# Reshaping a minibinder's interface with a DinB family protein

The target is a DinB family protein from Bacteroidota.

Target sequence: MSTIIQSLLKEMEQEAQTTRKMLSRVPNDKYDWKPHPKSMNIKSLATHIAELPTWVTMAVTTDELDFASNPYQPQDITNTDDLLKYFEKSLANGREHLEKTNEKTLDEQWVLRNGDEIYSKSSKAEVIRMTYCQIVHHRAQLGVFLRLLDVPIPGSYGPSADDMSF

Starting minibinder: GDEEDEEELVRAAYELLDEFENMGPERFKSKEAYFGASLGAYLLRRALASGDYAAIRALAKFLRDVKEKYTN

This is the structural model for those sequences.
């Protein structure tokens, strides 16, 4: 296993521990809550965070997005026990595919297109980096939502006001 | 002029980014549409930072197409 893939797997596991703690704090009765009419509600935000590890799988197992060939499979998560189960399933899936890939694959192009219209090309490594940025970004957003609800939150890159040990 | 067109393009791009930032997975017809929109928004932010107007135009068009065809 290459040093680059070992580093990405270590980062995935380290971030997963923090994410698991944050998701565990969502109260079962707050999934429809949002801080503003223009914002996502907690259901939308938490479901997105929980499925993000599968975007690593998408990055390494596909070369492009083709809207015409991909059926809709919605997730309807309304309680934290199911949220955590979905997160662990997503994490196991993402870890498995990151373990199976190699450095040469990570240098290959991923193409954002609609039919013959190409919008961008990027490396699969860059798509994984975007995914990791999404995890951190939205997890922090969830922390703010929970703070607004007076829910104690864990620390992420240090303690929080509620948890010095995080 | 071209500068005025570029200023309007940039303004429209930021409006699209704000809209997509506030869309959760349930707003999309598929997981793949949500993934594609998130990647497109990420790349559009980078194009804006570098002033790559060809990329800004292409990615803004992509996000408009996703909004029109692949959101609820």
């Amino acid at each position: 296993m290459s040093t680059i893939i070992q580093s990405l797997l270590k980062e995935m596991e380290q971030e997963a521990q923090t994410t698991r703690k944050m998701l565990s704090r969502v109260p079962n009765d707050k999934y429809d809550w949002k801080p503003h009419p223009k914002s996502m509600n907690i259901k939308s935000l938490a479901t997105h965070i929980a499925e993000l590890p599968t975007w690593v799988t998408m990055a390494v197992t596909t070369d492009e997005l083709d809207f015409a060939s991909n059926p809709y499979q919605p997730q309807d998560i309304t309680n934290t026990d199911d949220l955590l189960k979905y997160f662990e399933k997503s994490l196991a899936n993402g870890r498995e595919h990151l373990e199976k890939t190699n450095e040469k694959t990570l240098d290959e192009q991923w193409v954002l297109r609609n039919g013959d219209e190409i919008y961008s090309k990027s490396s699969k490594a860059e798509v994984i980096r975007m995914t990791y940025c999404q995890i951190v970004h939205h997890r922090a957003q969830l922390g703010v939502f929970l703070r607004l609800l007076d829910v104690p939150i864990p620390g992420s890159y240090g303690p929080s006001a509620d948890d010095m040990s995080f | 002029g071209d500068e005025e067109d570029e200023e309007e393009l940039v303004r429209a791009a930021y409006e699209l980014l704000d809209e997509f930032e506030n869309m959760g997975p349930e707003r999309f017809k598929s997981k793949e549409a949500y993934f594609g929109a998130s990647l497109g928004a990420y790349l559009l932010r980078r194009a804006l930072a570098s002033g790559d107007y060809a990329a800004i135009r292409a990615l803004a068009k992509f996000l408009r197409d996703v909004k029109e065809k692949y959101t609820n």

All structures and binding outcomes described here come from computation, not measurement.

## The hydrophobic faces of helices 2 and 3

The first candidate, Phe62→Val/Asp65→Ile in binder helix 3, is predicted to weaken binding. Phe62 lies against target Phe67, Leu112 and Tyr119, and the smaller valine no longer reaches the leucine. Isoleucine removes a negative charge near target Glu117, but gives up a hydrogen bond to target Tyr119 for only glancing contact.

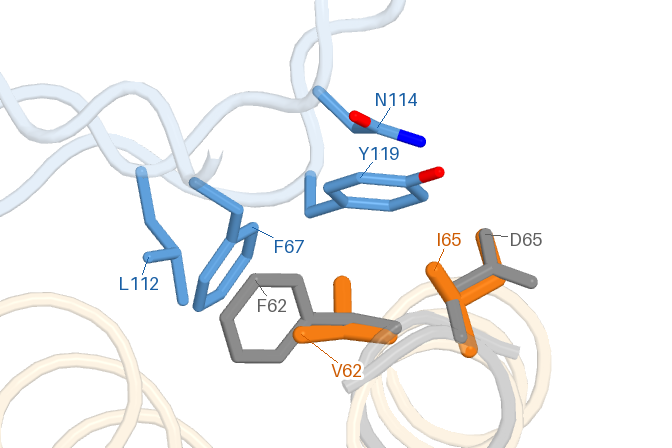
Phe62→Val/Asp65→Ile, with old side chains in gray, new ones in orange, and target Phe67, Leu112, Asn114 and Tyr119 in blue. Here and below, any dashes link polar atoms that lie close in one sampled model; the description keeps to bonds found in a majority of the models.

With Phe35→Asn/Lys69→Arg, also made from the starting design, computed binding goes down sharply. Phe35, in helix 2, nestles among target Trp55, Met58, Trp110 and Val127, of which the small, polar asparagine keeps only Trp55. Binder position 69 grazes target Asn114 either way, so the vacated hydrophobic pocket is the likelier cause.

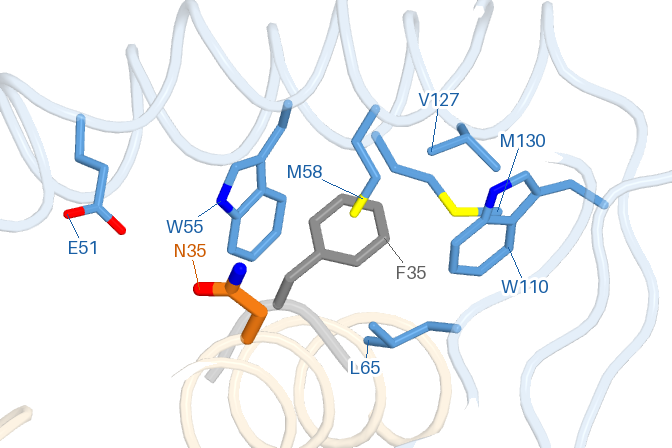
Phe35→Asn among target Trp55, Met58, Trp110 and Val127.

Tyr42→Ile/Asp65→Phe is expected to hurt. In helix 2, isoleucine preserves the tyrosine's contact with target Met130 and adds target Gln134. The new phenylalanine trades the aspartate's hydrogen bond for contact with target Phe67 and Asn114. These contacts do not readily explain the decline.

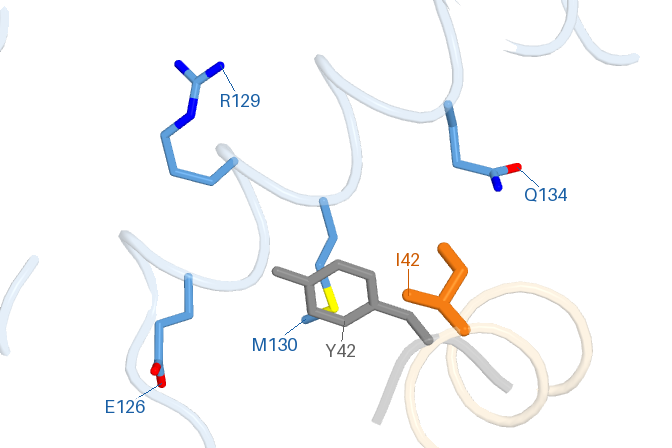
Tyr42→Ile beside target Met130 and Gln134.

Tyr42→Glu/Phe62→Gly is predicted to be severely damaging. Glutamate stays against target Met130 and hydrogen-bonds to target Gln134, but glycine leaves only faint contact where the Phe62 ring sat. Lost hydrophobic burial and glycine's tendency to loosen helices may both contribute, as may the new charge.

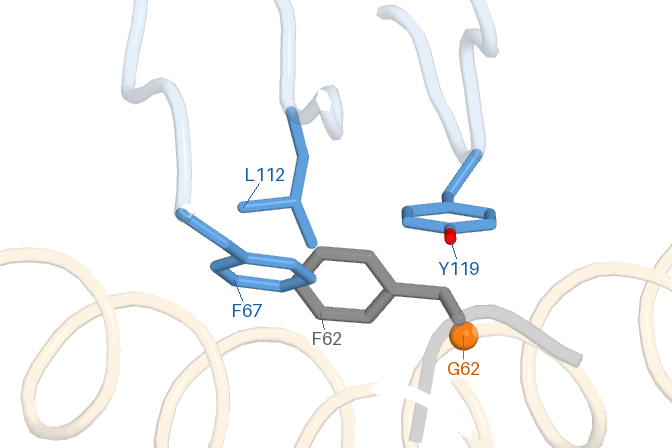
Phe62→Gly facing target Phe67, Leu112 and Tyr119.

## Along helix 2 and the loop before it

Ala33→Lys/Arg46→His, both in helix 2, is predicted to impair binding. Lysine retains the alanine's contact with target Phe67 and adds a hydrogen bond to the backbone of target Ser69. Histidine, shorter than arginine and mostly neutral, loses the salt bridge to target Glu126, which plausibly outweighs that gain.

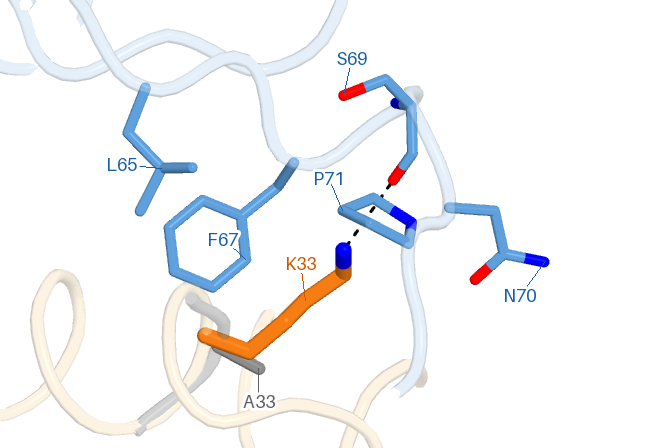
Ala33→Lys near target Phe67 and Ser69.

Computed binding also goes down with the loop mutations Pro25→Leu/Ser30→Glu. Proline fits against target Ser44, Thr47 and His48, whereas leucine misses the serine. Glutamate merely skims a target loop, much as binder Ser30 does. Proline's compact, rigid ring may help shape this region, although neither mutation is tested alone.

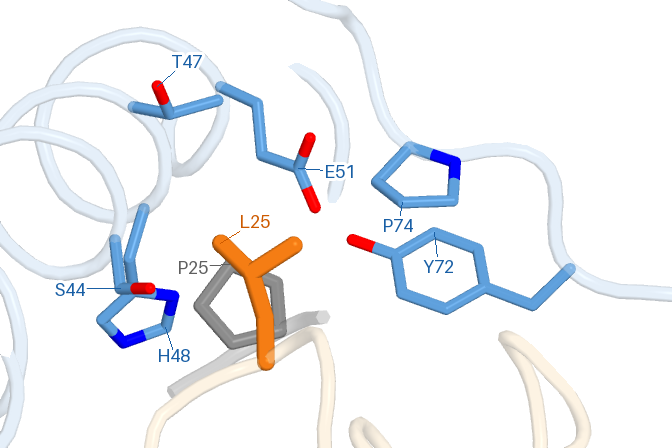
Pro25→Leu beside target Ser44, Thr47 and His48.

## The central contacts of helices 2 and 3

Leu39→Tyr/Val66→Leu is predicted to be tolerated, with no clear gain, and is not carried forward. In helix 2, tyrosine keeps the leucine's contacts with target Trp110, Val127 and Met130 while hydrogen-bonding to target Ser122. In helix 3, Leu66 settles against target Phe67, but neighboring binder Asp65 loses its hydrogen bond.

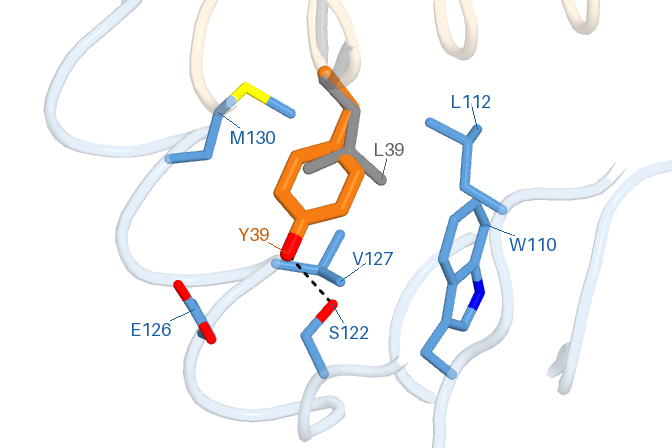
Leu39→Tyr among target Trp110, Ser122, Val127 and Met130.

The candidate Tyr42→Gln/Phe62→Asn is predicted to weaken binding. Glutamine forms hydrogen bonds with target Gln134 and the backbone of target Met130. Asparagine, like valine before it, loses touch with target Leu112. The added polar bonds apparently cannot make up for removing the aromatic rings.

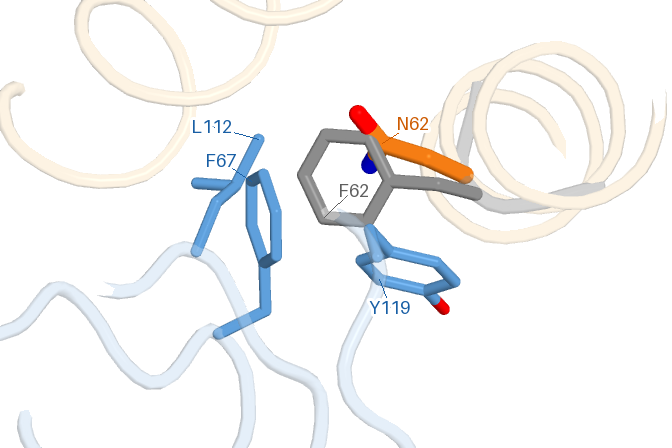
Phe62→Asn facing target Phe67, Leu112 and Tyr119.

Glu26→Asp/Tyr42→Pro is expected to hurt. The shorter acid in the binder loop still hydrogen-bonds to target Ser44. Proline is the stronger suspect, since it loses contact with target Met130 and lacks the backbone amide hydrogen that would help hold helix 2 together.

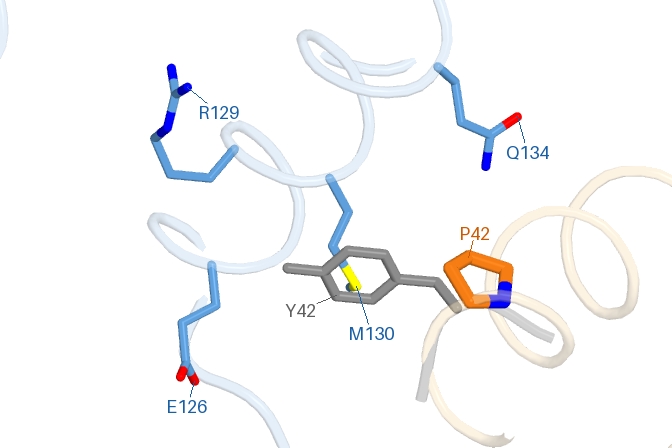
Tyr42→Pro near target Met130 and Gln134.

## The rim of the interface

Glu32→Gln/Asp65→Leu is predicted to strengthen binding, and it replaces the starting sequence as the best design so far. Binder position 32, early in helix 2, makes only light contact before and after. Binder Leu65 gives up the hydrogen bond to target Tyr119, rests against target Asn114 and removes the like-charge pairing with target Glu117.

Relief of repulsion is a plausible contributor. Isoleucine and phenylalanine remove the same charge in candidates that fare worse, however, so either their partner mutations mask a benefit or the gain depends on leucine itself or on Gln32.

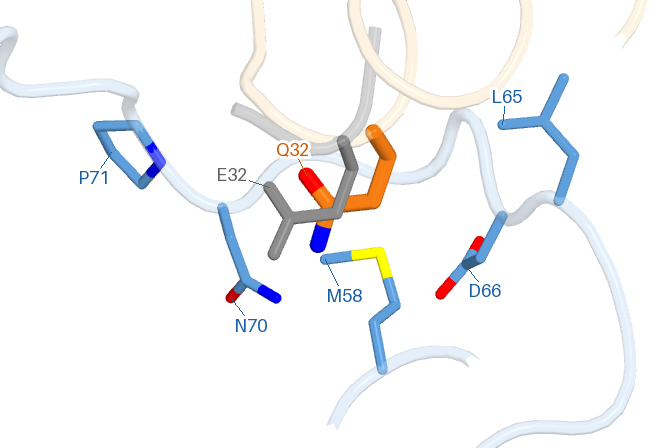
Glu32→Gln near target Leu65, Asp66 and Asn70.

Adding Met23→Trp/Leu39→Phe to this new design leaves computed binding about level, and the pair is set aside. Binder loop position 23 only brushes target Met40 with either side chain. Phenylalanine keeps the leucine's hydrophobic partners and extends to target Ser122 and Glu126. As with tyrosine, there seems to be room for a ring but little reward.

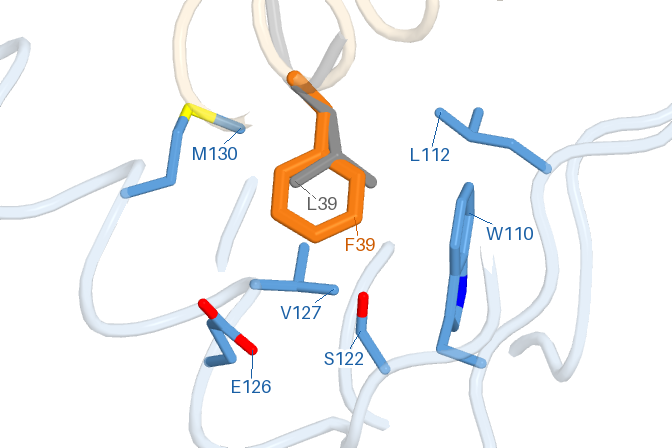
Leu39→Phe among target Trp110, Leu112, Ser122, Glu126, Val127 and Met130.

## The pocket beside target Trp55

Lys31→Met/Phe35→Trp, in helix 2, is predicted to impair binding greatly. Methionine keeps the lysine's contact with target Tyr72 but loses target Met58. Tryptophan still meets target Trp55 and Met58 but no longer target Trp110 or Val127, suggesting that the larger ring cannot seat itself as phenylalanine does.

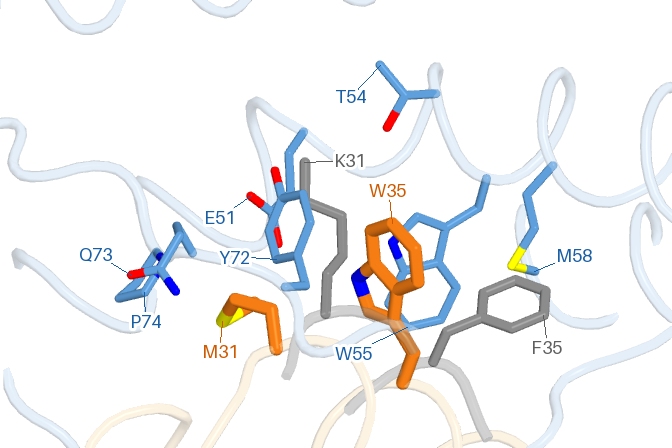
Lys31→Met/Phe35→Trp beside target Trp55, Met58 and Tyr72.

With Phe35→Tyr/Leu43→Ser, computed binding again goes down steeply. Tyrosine retains the pocket contacts and adds a hydrogen bond to the backbone of target Trp55. Farther along helix 2, serine loses only light contacts, and binder Leu39 parts from target Leu112. These changes hardly account for so large a drop. Burying a hydroxyl among nonpolar groups may be costly, or serine may destabilize the helix.

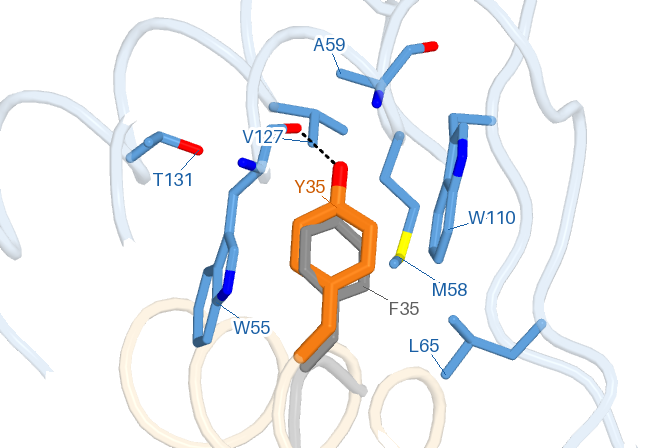
Phe35→Tyr among target Trp55, Met58, Leu65, Trp110 and Val127.

## From helix 1 into helix 2

Glu21→Thr/Phe28→Val is predicted to be damaging. Glu21, in helix 1, lies against target His137 and hydrogen-bonds to it, while the loop residue Phe28 grazes target Tyr72. Neither shorter replacement holds a steady contact, and binder Asn22 also loses target Lys38. This edge of the interface probably needs the longer reach.

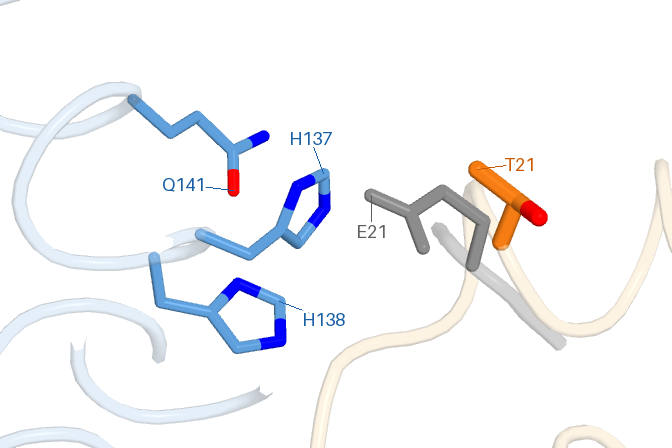
Glu21→Thr near target His137, His138 and Gln141.

Met23→Ile/Lys31→Glu is expected to make little difference, so the best design so far stands. Isoleucine drops a marginal contact with target Met40. Glutamate brings a like charge near target Glu51 yet still lies along target Met58 and Tyr72, suggesting that a positive charge is dispensable here.

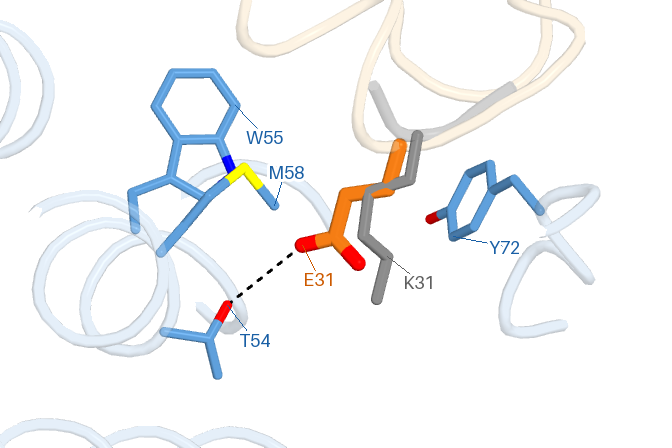
Lys31→Glu beside target Met58 and Tyr72.

## The rings facing target His48 and Met130

Tyr34→His/Tyr42→Trp, both in helix 2, is predicted to improve binding and is carried forward. Histidine stays against target His48 and Trp55, though without the tyrosine's hydrogen bond to the former. Tryptophan keeps the contact with target Met130, and its broad ring may cover that flexible, sulfur-containing side chain more fully.

Nearby, binder Lys31 gains a hydrogen bond to target Tyr86, and binder Gln32 comes to rest on target Tyr72. The benefit could stem from either mutation or from these adjustments.

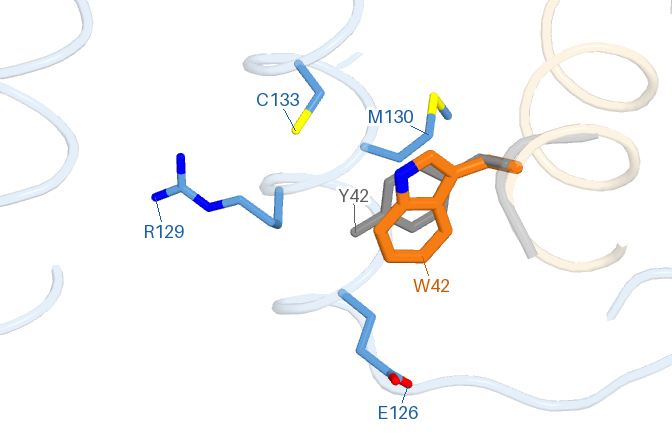
Tyr42→Trp beside target Glu126, Arg129, Met130 and Cys133.

## The interface as a whole

The best design overall carries Glu32→Gln/Tyr34→His/Tyr42→Trp/Asp65→Leu. It is predicted to bind far better than the starting minibinder, and its interface is modelled with confidence.

Final sequence: GDEEDEEELVRAAYELLDEFENMGPERFKSKQAHFGASLGAWLLRRALASGDYAAIRALAKFLRLVKEKYTN

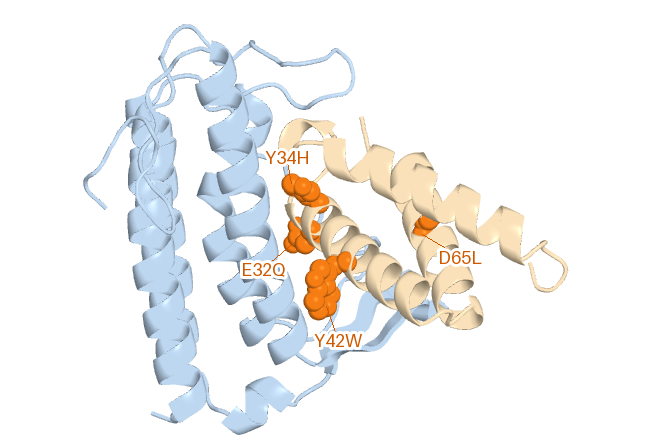
The final complex, with the target in pale blue, the binder in pale orange and the side chains that differ from the start as orange spheres.

For this target, the predictions favor a hydrophobic face built on binder helices 2 and 3. The strongest preference appears to be phenylalanine at binder position 35, in the pocket of target Trp55, Met58, Trp110 and Val127. Candidates with asparagine, tryptophan or tyrosine there all fare far worse, though each carries a second mutation. Binder position 62 likewise seems to need a large nonpolar side chain spanning target Phe67, Leu112 and Tyr119. Binder position 42 does best with an aromatic ring against target Met130, while position 39 accepts leucine, phenylalanine or tyrosine.

Around that core, the favored binder has glutamine at 32, histidine at 34 and an uncharged leucine at 65. It keeps Glu21 reaching to target His137, Pro25 in the loop and Arg46 in helix 2. The predictions argue against shrinking the central aromatics, making them polar, or replacing them with glycine or proline, even when the candidate gains hydrogen bonds in return.